# Reading an antibody interface with a bacterial lipoprotein

The starting design is an antibody Fv whose heavy and light chains both contact a bacterial periplasmic or secreted lipoprotein, possibly a single domain of it. Every structure and binding outcome here is computed, and none has been measured.

Target: MERLRSANGKEVLRKLKKAGFEIVRIKGSAHYLRHPQTKRFTSVHIHGNKDIPVSLLHKIIVHQAGLKIKDFNEL

Starting design: VH: EVQLVESGGGLVQPGGSLRLSCAASGYKLRGKSIHWVRQAPGKGLEWVGMIYPFMDVTRFNPNFKDRFTISADTSKNTAYLQMNSLRAEDTAVYYCATAHNKYTPLEYWGQGTLVTVSS VL: DIQMTQSPSSLSASVGDRVTITCKSSQSISDGFSPRNDIAWYQQKPGKAPKLLIYWSSKLQSGVPSRFSGSGSGTDFTLTISSLQPEDFATYYCQQDFSPPWTFGQGTKVEIK

Computed backbone of the complex, before any changes:
Amino acid sequence: MERLRSANGKEVLRKLKKAGFEIVRIKGSAHYLRHPQTKRFTSVHIHGNKDIPVSLLHKIIVHQAGLKIKDFNEL
Amino acid sequence: EVQLVESGGGLVQPGGSLRLSCAASGYKLRGKSIHWVRQAPGKGLEWVGMIYPFMDVTRFNPNFKDRFTISADTSKNTAYLQMNSLRAEDTAVYYCATAHNKYTPLEYWGQGTLVTVSS
Amino acid sequence: DIQMTQSPSSLSASVGDRVTITCKSSQSISDGFSPRNDIAWYQQKPGKAPKLLIYWSSKLQSGVPSRFSGSGSGTDFTLTISSLQPEDFATYYCQQDFSPPWTFGQGTKVEIK
């Protein structure tokens, strides 16, 4: 079973955009994204280069964005 | 031009299985969502589910989740609807449709293929 | 799941009439951030596949006559045909594509007198 690779908020945002997500709102550090095809919705907070905790990253990528771990890691 | 062509419909007995195909042309299926929508005779439209092949994302109407699966073969530019444990109420015309422009929901539709579930 | 309720189920109107079809969602069709409402309207003629008319509740699909328009927000959405034409005899469906399952309304049959 492949595990999520660590990433900071900027890297997650880049990968989500590459997967087709679009920013629909920015409020403070929170970047809200929606995929126009799958209609999945997620948010990412940008805090410099600090890595996102693994449990939060899993929530963002798997539960909210609906991406496979392997696909996210390869972006 | 964008075209979608369904095939694989026909008569099947209750409890049976059937696989429908949606052959796409005029664009690459990988980058676009493909949806299945059905319409029972004399009834309205019912969304069945979708696949977005680029990320292998699927979404289903809960009414079909345990009996139907959706897949795609991007090398053949074709999407599939596998229907198992068919019931009489599954009798319908089955359409495939694409959100070809990423902001338009179901812009192009196939002609539909009839599935009849009867003893 | 978001249910879509259309009204009326059917109507008869004369050529030139203004026709209004409504669609009510069981939940708001807004995330509170985007100005877009993920509501689509389709026209279906007997024996044919549906045809997209309107998306984002009010955006006219390319090639659709300007007599068709859409409006609404929150839970209440409307398709309007400003001057009904003979070719507009059809059944019309709304659909929310905001949250799966992407449910359709039950349809509105428009008959020309």

Numbering runs sequentially along each chain and follows no antibody scheme. The Fv sits around a target loop containing Pro36, Gln37 and Thr38. Heavy Ser33, Ala99 and Lys102 hydrogen-bond to Gln37, while heavy Tyr52 lies against His35, Gln37 and Thr38. Light Asp38 and Asp97 pair with target Lys39, and light Phe33 rests on target Arg25 and Phe41. Each variant is compared with the working design, meaning the best so far.

## Heavy K102Y

This variant's affinity is estimated to be lower than that of the starting design. Lys102, in CDR-H3, forms a salt bridge with target Glu22, lies against Pro36 and bonds to Gln37 through its backbone. With tyrosine, no reliable pose emerges. Losing the charge and flexible reach is a plausible cause. The starting design stays.

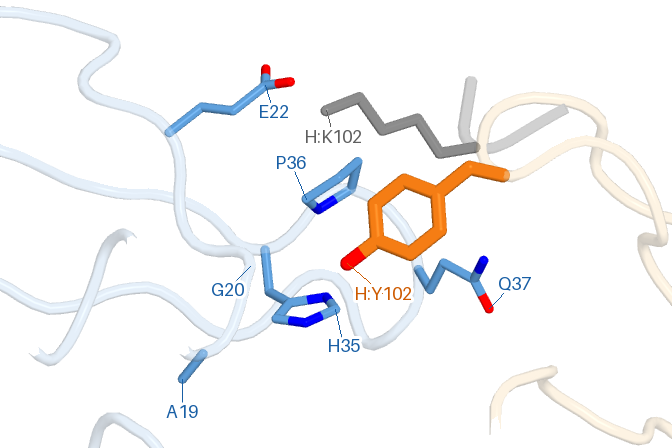
Heavy K102Y near target Glu22, Pro36 and Gln37, with the old side chain gray, the new one orange and target residues blue. Each close-up shows one of several predicted models, with close polar atoms joined by dashes; the text counts only contacts that most of the models share.

## Heavy Y52H + light S34N

These substitutions are predicted to strengthen binding. In CDR-H2, His52 keeps tyrosine's contacts with target His35, Gln37 and Thr38 and adds a hydrogen bond to Gln37. A smaller ring with polar nitrogens may suit that amide well. Light Asn34 grazes target Arg34, where serine had no stable contact.

Nearby, heavy Phe54 settles against target Leu67 and Asp71, and heavy Met55 trades Ala19 and Asp71 for Phe21. Neither substitution can take sole credit, and both enter the working design.

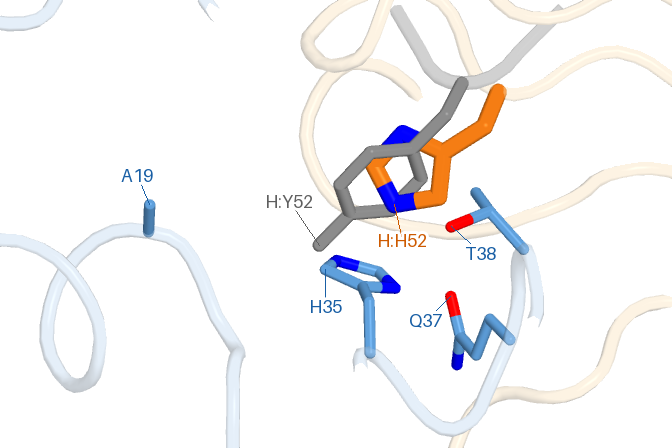
Heavy Y52H among target His35, Gln37 and Thr38.

## Heavy K102G + light D31Y

Should the binder carry this pair, its affinity is expected to fall sharply. In the working design, heavy Lys102 bonds to the backbone of target Phe21 and lies on Pro36, while light Asp31 only brushes Arg34. The variant has no dependable pose. Glycine removes the side chain and may loosen CDR-H3, though the light substitution could contribute too. Both are dropped.

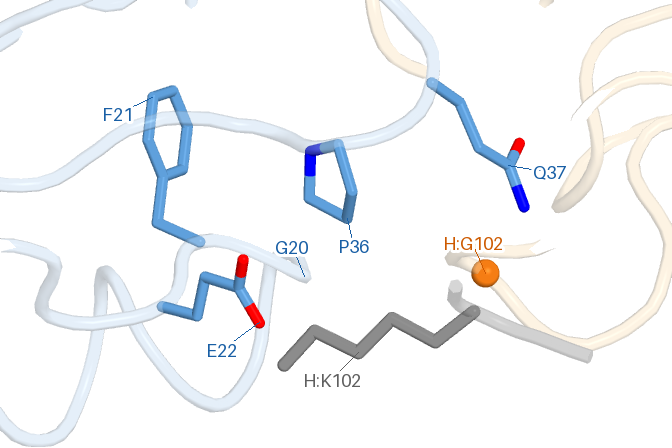
Heavy K102G beside target Phe21, Glu22 and Pro36.

## Light D31Y

The computed verdict on D31Y alone is reduced binding. Unlike aspartate, this CDR-L1 tyrosine both stacks against and hydrogen-bonds to target Arg34, and the light Phe98 backbone gains a bond there too. However, light Phe33 leaves target Phe41.

That lost aromatic contact, or the lost negative charge near a basic surface, may outweigh the gains. The milder decline suggests that K102G added to the previous loss. Asp31 stays.

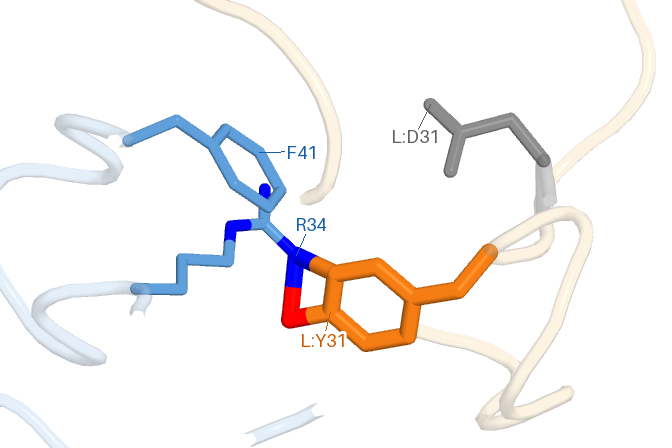
Light D31Y with target Arg34 and Phe41.

## Light R36N + F98W

The affinity prediction here is a decline from the working design. Light Arg36, in CDR-L1, forms a salt bridge with target Glu22, whereas the short, neutral asparagine finds no lasting partner. In CDR-L3, Phe98 only skims target Lys39, and tryptophan lies against Arg34.

Heavy Lys102 picks up Glu22 and light Asp38 pairs with Arg34, but heavy Phe54 loses Leu67 and Asp71. The replacement contacts apparently fail to compensate, and neither substitution is kept.

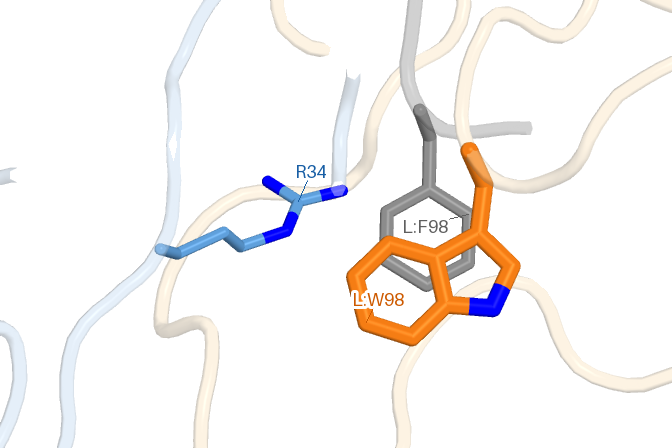
Light F98W next to target Arg34.

## Light F33K + P100F

Taken together, these appear to favor binding in the model. Lys33 keeps phenylalanine's contact with target Phe41 but gives up Tyr32. In CDR-L3, Phe100 covers target Thr38 and Lys39, where proline made no consistent contact. Light Trp102 loses Lys39, and heavy Arg59 loses its bond to the Thr38 backbone.

An aromatic face against threonine's methyl group and lysine's hydrocarbon stem is an appealing explanation, although this variant cannot separate the two substitutions. Both are carried forward.

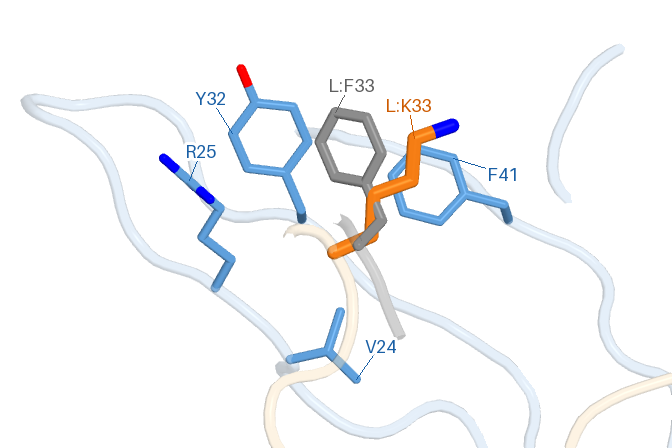
Light F33K near target Tyr32 and Phe41.

## Heavy R30G + light D38W

This variant's affinity is estimated to be far below the working design's. Glycine removes the salt bridge from heavy Arg30, in CDR-H1, to target Asp71. Light Trp38 presses on target Pro36, where aspartate lightly touched Lys39.

Heavy His52 also loses both its packing and its hydrogen bond with Gln37. The bulky indole may disturb the fit around the target loop, or the missing salt bridge may let the heavy chain shift. Both substitutions are discarded.

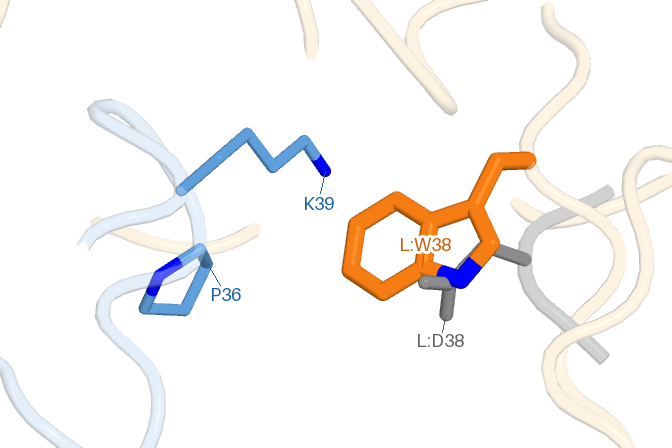
Light D38W with target Pro36 and Lys39.

## Heavy R30L + light D97F

This pair is predicted to weaken binding greatly. Heavy Arg30 pairs with target Asp71, and light Asp97, in CDR-L3, bonds through its backbone to Lys39. The variant yields no trustworthy pose, so its new contacts are unknown.

Both substitutions put hydrophobic groups where charges complemented the target. Two poor variants now lack Arg30, which suggests it matters, but neither isolates it. The working design stands.

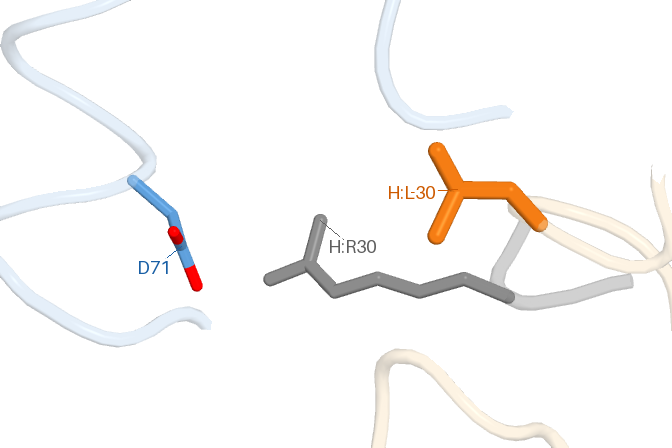
Heavy R30L near target Asp71, with the variant laid onto the earlier design's pose.

## Heavy G31S + H52V

With these substitutions, expect modelled affinity to drop steeply. Gly31 grazes target Gln37, while serine grazes Lys18 and Ala19 instead. Val52 retains only Thr38, giving up histidine's contacts with target His35 and Gln37.

The backbone bonds from heavy Ser33 and Ala99 to Gln37 also disappear, although heavy His35 and Met50 make new contacts with it. Valine lacks both the ring and its polar atoms, so it probably cannot hold the same arrangement. Neither substitution is retained.

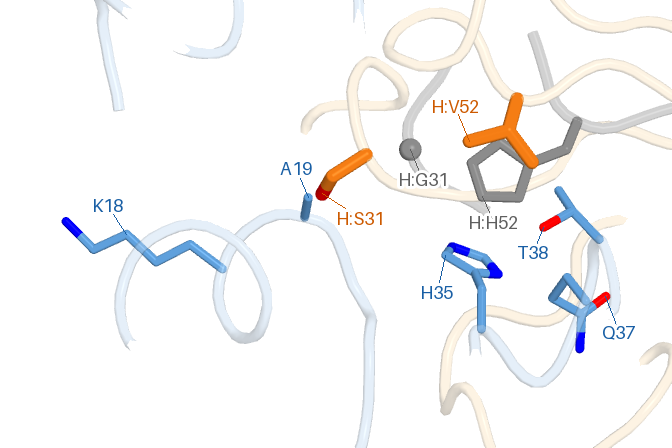
Heavy G31S + H52V with target Lys18, Ala19, His35, Gln37 and Thr38.

## Heavy A99N

The predicted verdict on A99N is essentially unchanged binding. Ala99, in CDR-H3, touches target Gln37 and bonds to it through the backbone. Asparagine keeps the packing but loses the bond. There seems to be room for a slightly larger side chain, and this one bond appears dispensable. With no gain, alanine stays.

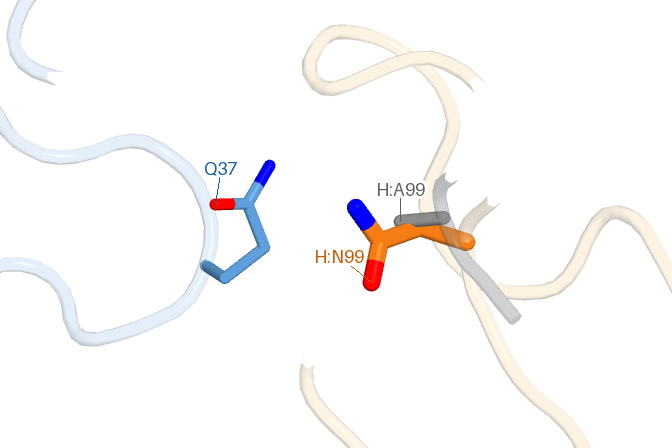
Heavy A99N beside target Gln37.

## Light G32F

The prediction for G32F is a large improvement over the working design. Glycine has no steady contact here. Phenylalanine nestles against target Arg25, Tyr32 and Phe41, and its backbone hydrogen-bonds to Arg25. Light Pro35 also reaches target Val24, heavy Asp56 pairs with Lys68, and heavy Met55 exchanges a backbone bond to Arg40 for packing.

Two aromatic rings and an arginine make a natural seat for a phenyl group, and replacing glycine may also steady CDR-L1. This single substitution earns the credit and joins the working design.

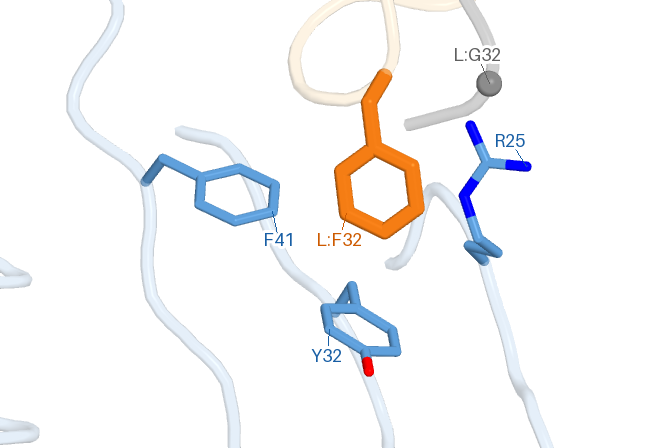
Light G32F with target Arg25, Tyr32 and Phe41.

## Light R36L

Taken on its own, R36L appears to disfavor binding in the model. Arg36 pairs with target Glu22 and lies against Arg34 despite their like charges. Leucine merely brushes Arg34, and the heavy Asp56 salt bridge to Lys68 also goes. As with asparagine earlier, the replacement cannot pair with Glu22, suggesting that this attraction outweighs the nearby repulsion. Arg36 stays.

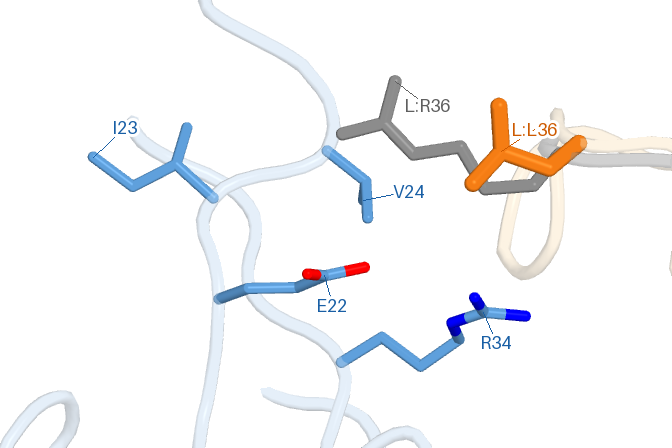
Light R36L near target Glu22 and Arg34.

## Heavy D56N + light K33M

This variant's estimated affinity is lower than the working design's. Neutral Asn56, in CDR-H2, only skims target Arg40 and Lys68, forfeiting aspartate's salt bridge to Lys68. Light Met33 adds target Val24 and Tyr32 to lysine's Phe41 contact, but light Phe32 loses Phe41.

Methionine may compete with its neighbor for that patch, and the lost charge could matter as well. Both are left behind.

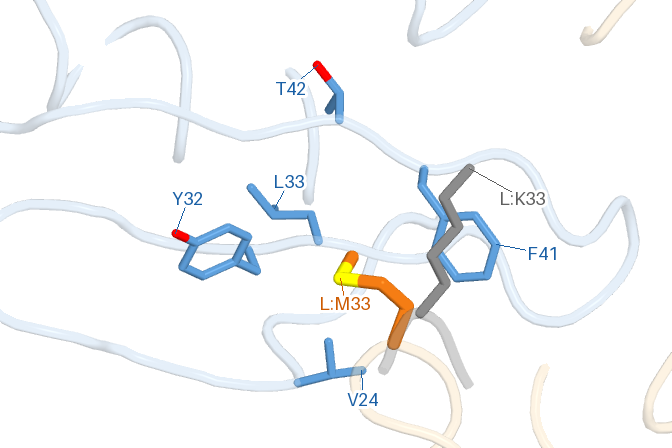
Light K33M near target Val24, Tyr32 and Phe41.

## Heavy Y103K + light F98L

These substitutions are predicted to weaken binding. Heavy Tyr103, in CDR-H3, lies against target Glu22, but lysine makes no stable contact despite its complementary charge. Light Leu98 grazes target Lys39 much as phenylalanine does.

Heavy Lys102 loses its bond to the Phe21 backbone, and heavy Asp56 loses Lys68. The tyrosine ring may help position CDR-H3, though F98L cannot be excluded as a cause. Neither is adopted.

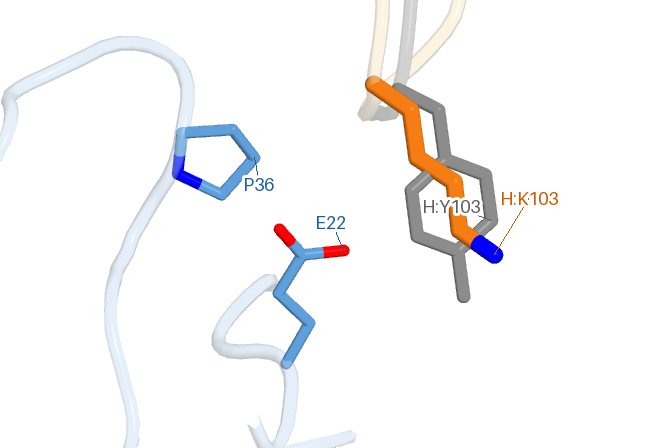
Heavy Y103K with target Glu22 and Pro36.

## Heavy H52A + light R36Q

Should the binder carry both, its computed affinity falls a long way. Heavy Ala52 scarcely reaches target Thr38 and loses histidine's hold on His35 and Gln37. Light Gln36 keeps none of arginine's contacts with Glu22 and Arg34.

As in the valine variant, heavy Ser33 and Ala99 lose their backbone bonds to Gln37. That recurrence suggests the ring at heavy 52 organizes its neighbors, although losing Arg36 probably adds to the cost. Both are rejected.

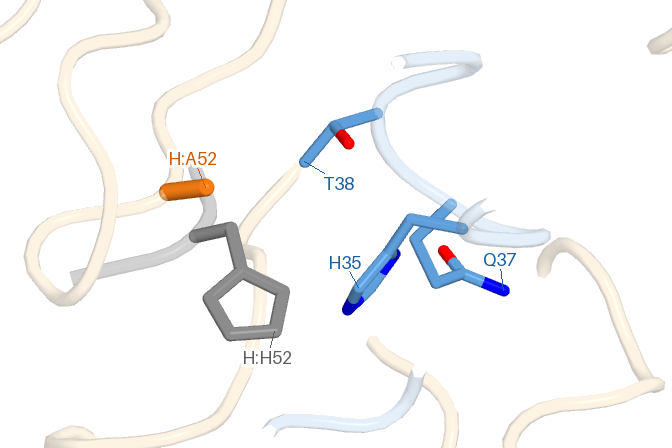
Heavy H52A among target His35, Gln37 and Thr38.

## What this target wants

The best design carries heavy Y52H and light G32F + F33K + S34N + P100F. It is predicted to bind far better than the start, with a confidently modelled interface.

Final design: VH: EVQLVESGGGLVQPGGSLRLSCAASGYKLRGKSIHWVRQAPGKGLEWVGMIHPFMDVTRFNPNFKDRFTISADTSKNTAYLQMNSLRAEDTAVYYCATAHNKYTPLEYWGQGTLVTVSS VL: DIQMTQSPSSLSASVGDRVTITCKSSQSISDFKNPRNDIAWYQQKPGKAPKLLIYWSSKLQSGVPSRFSGSGSGTDFTLTISSLQPEDFATYYCQQDFSFPWTFGQGTKVEIK

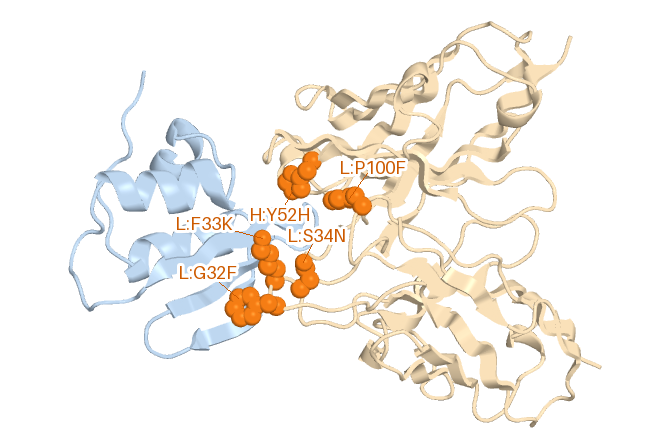
The whole final complex, with the target pale blue, the binder pale orange and side chains that differ from the start as orange spheres.

The predictions favor a close fit around target Gln37, with a polar ring at heavy 52 supported by heavy Ser33 and Ala99. Beside it, heavy Phe54 and Met55 provide hydrophobic cover for target Leu67, and light Phe100 covers Thr38 and Lys39. The clearest single gain comes from an aromatic side chain at light 32, facing target Arg25, Tyr32 and Phe41.

They also favor long, positive side chains at light 36, for target Glu22, and heavy 102, for the neighboring Phe21 backbone. Evidence from paired substitutions supports keeping heavy Arg30 opposite Asp71, heavy Asp56 opposite Lys68, heavy Tyr103 against Glu22, and light Asp38 and Asp97 near Lys39.

The models argue against small aliphatic residues at heavy 52, neutralizing those charges, and adding bulk indiscriminately. Tyrosine at light 31 gains contacts yet lowers predicted affinity, so judge each new contact by what its neighbors give up.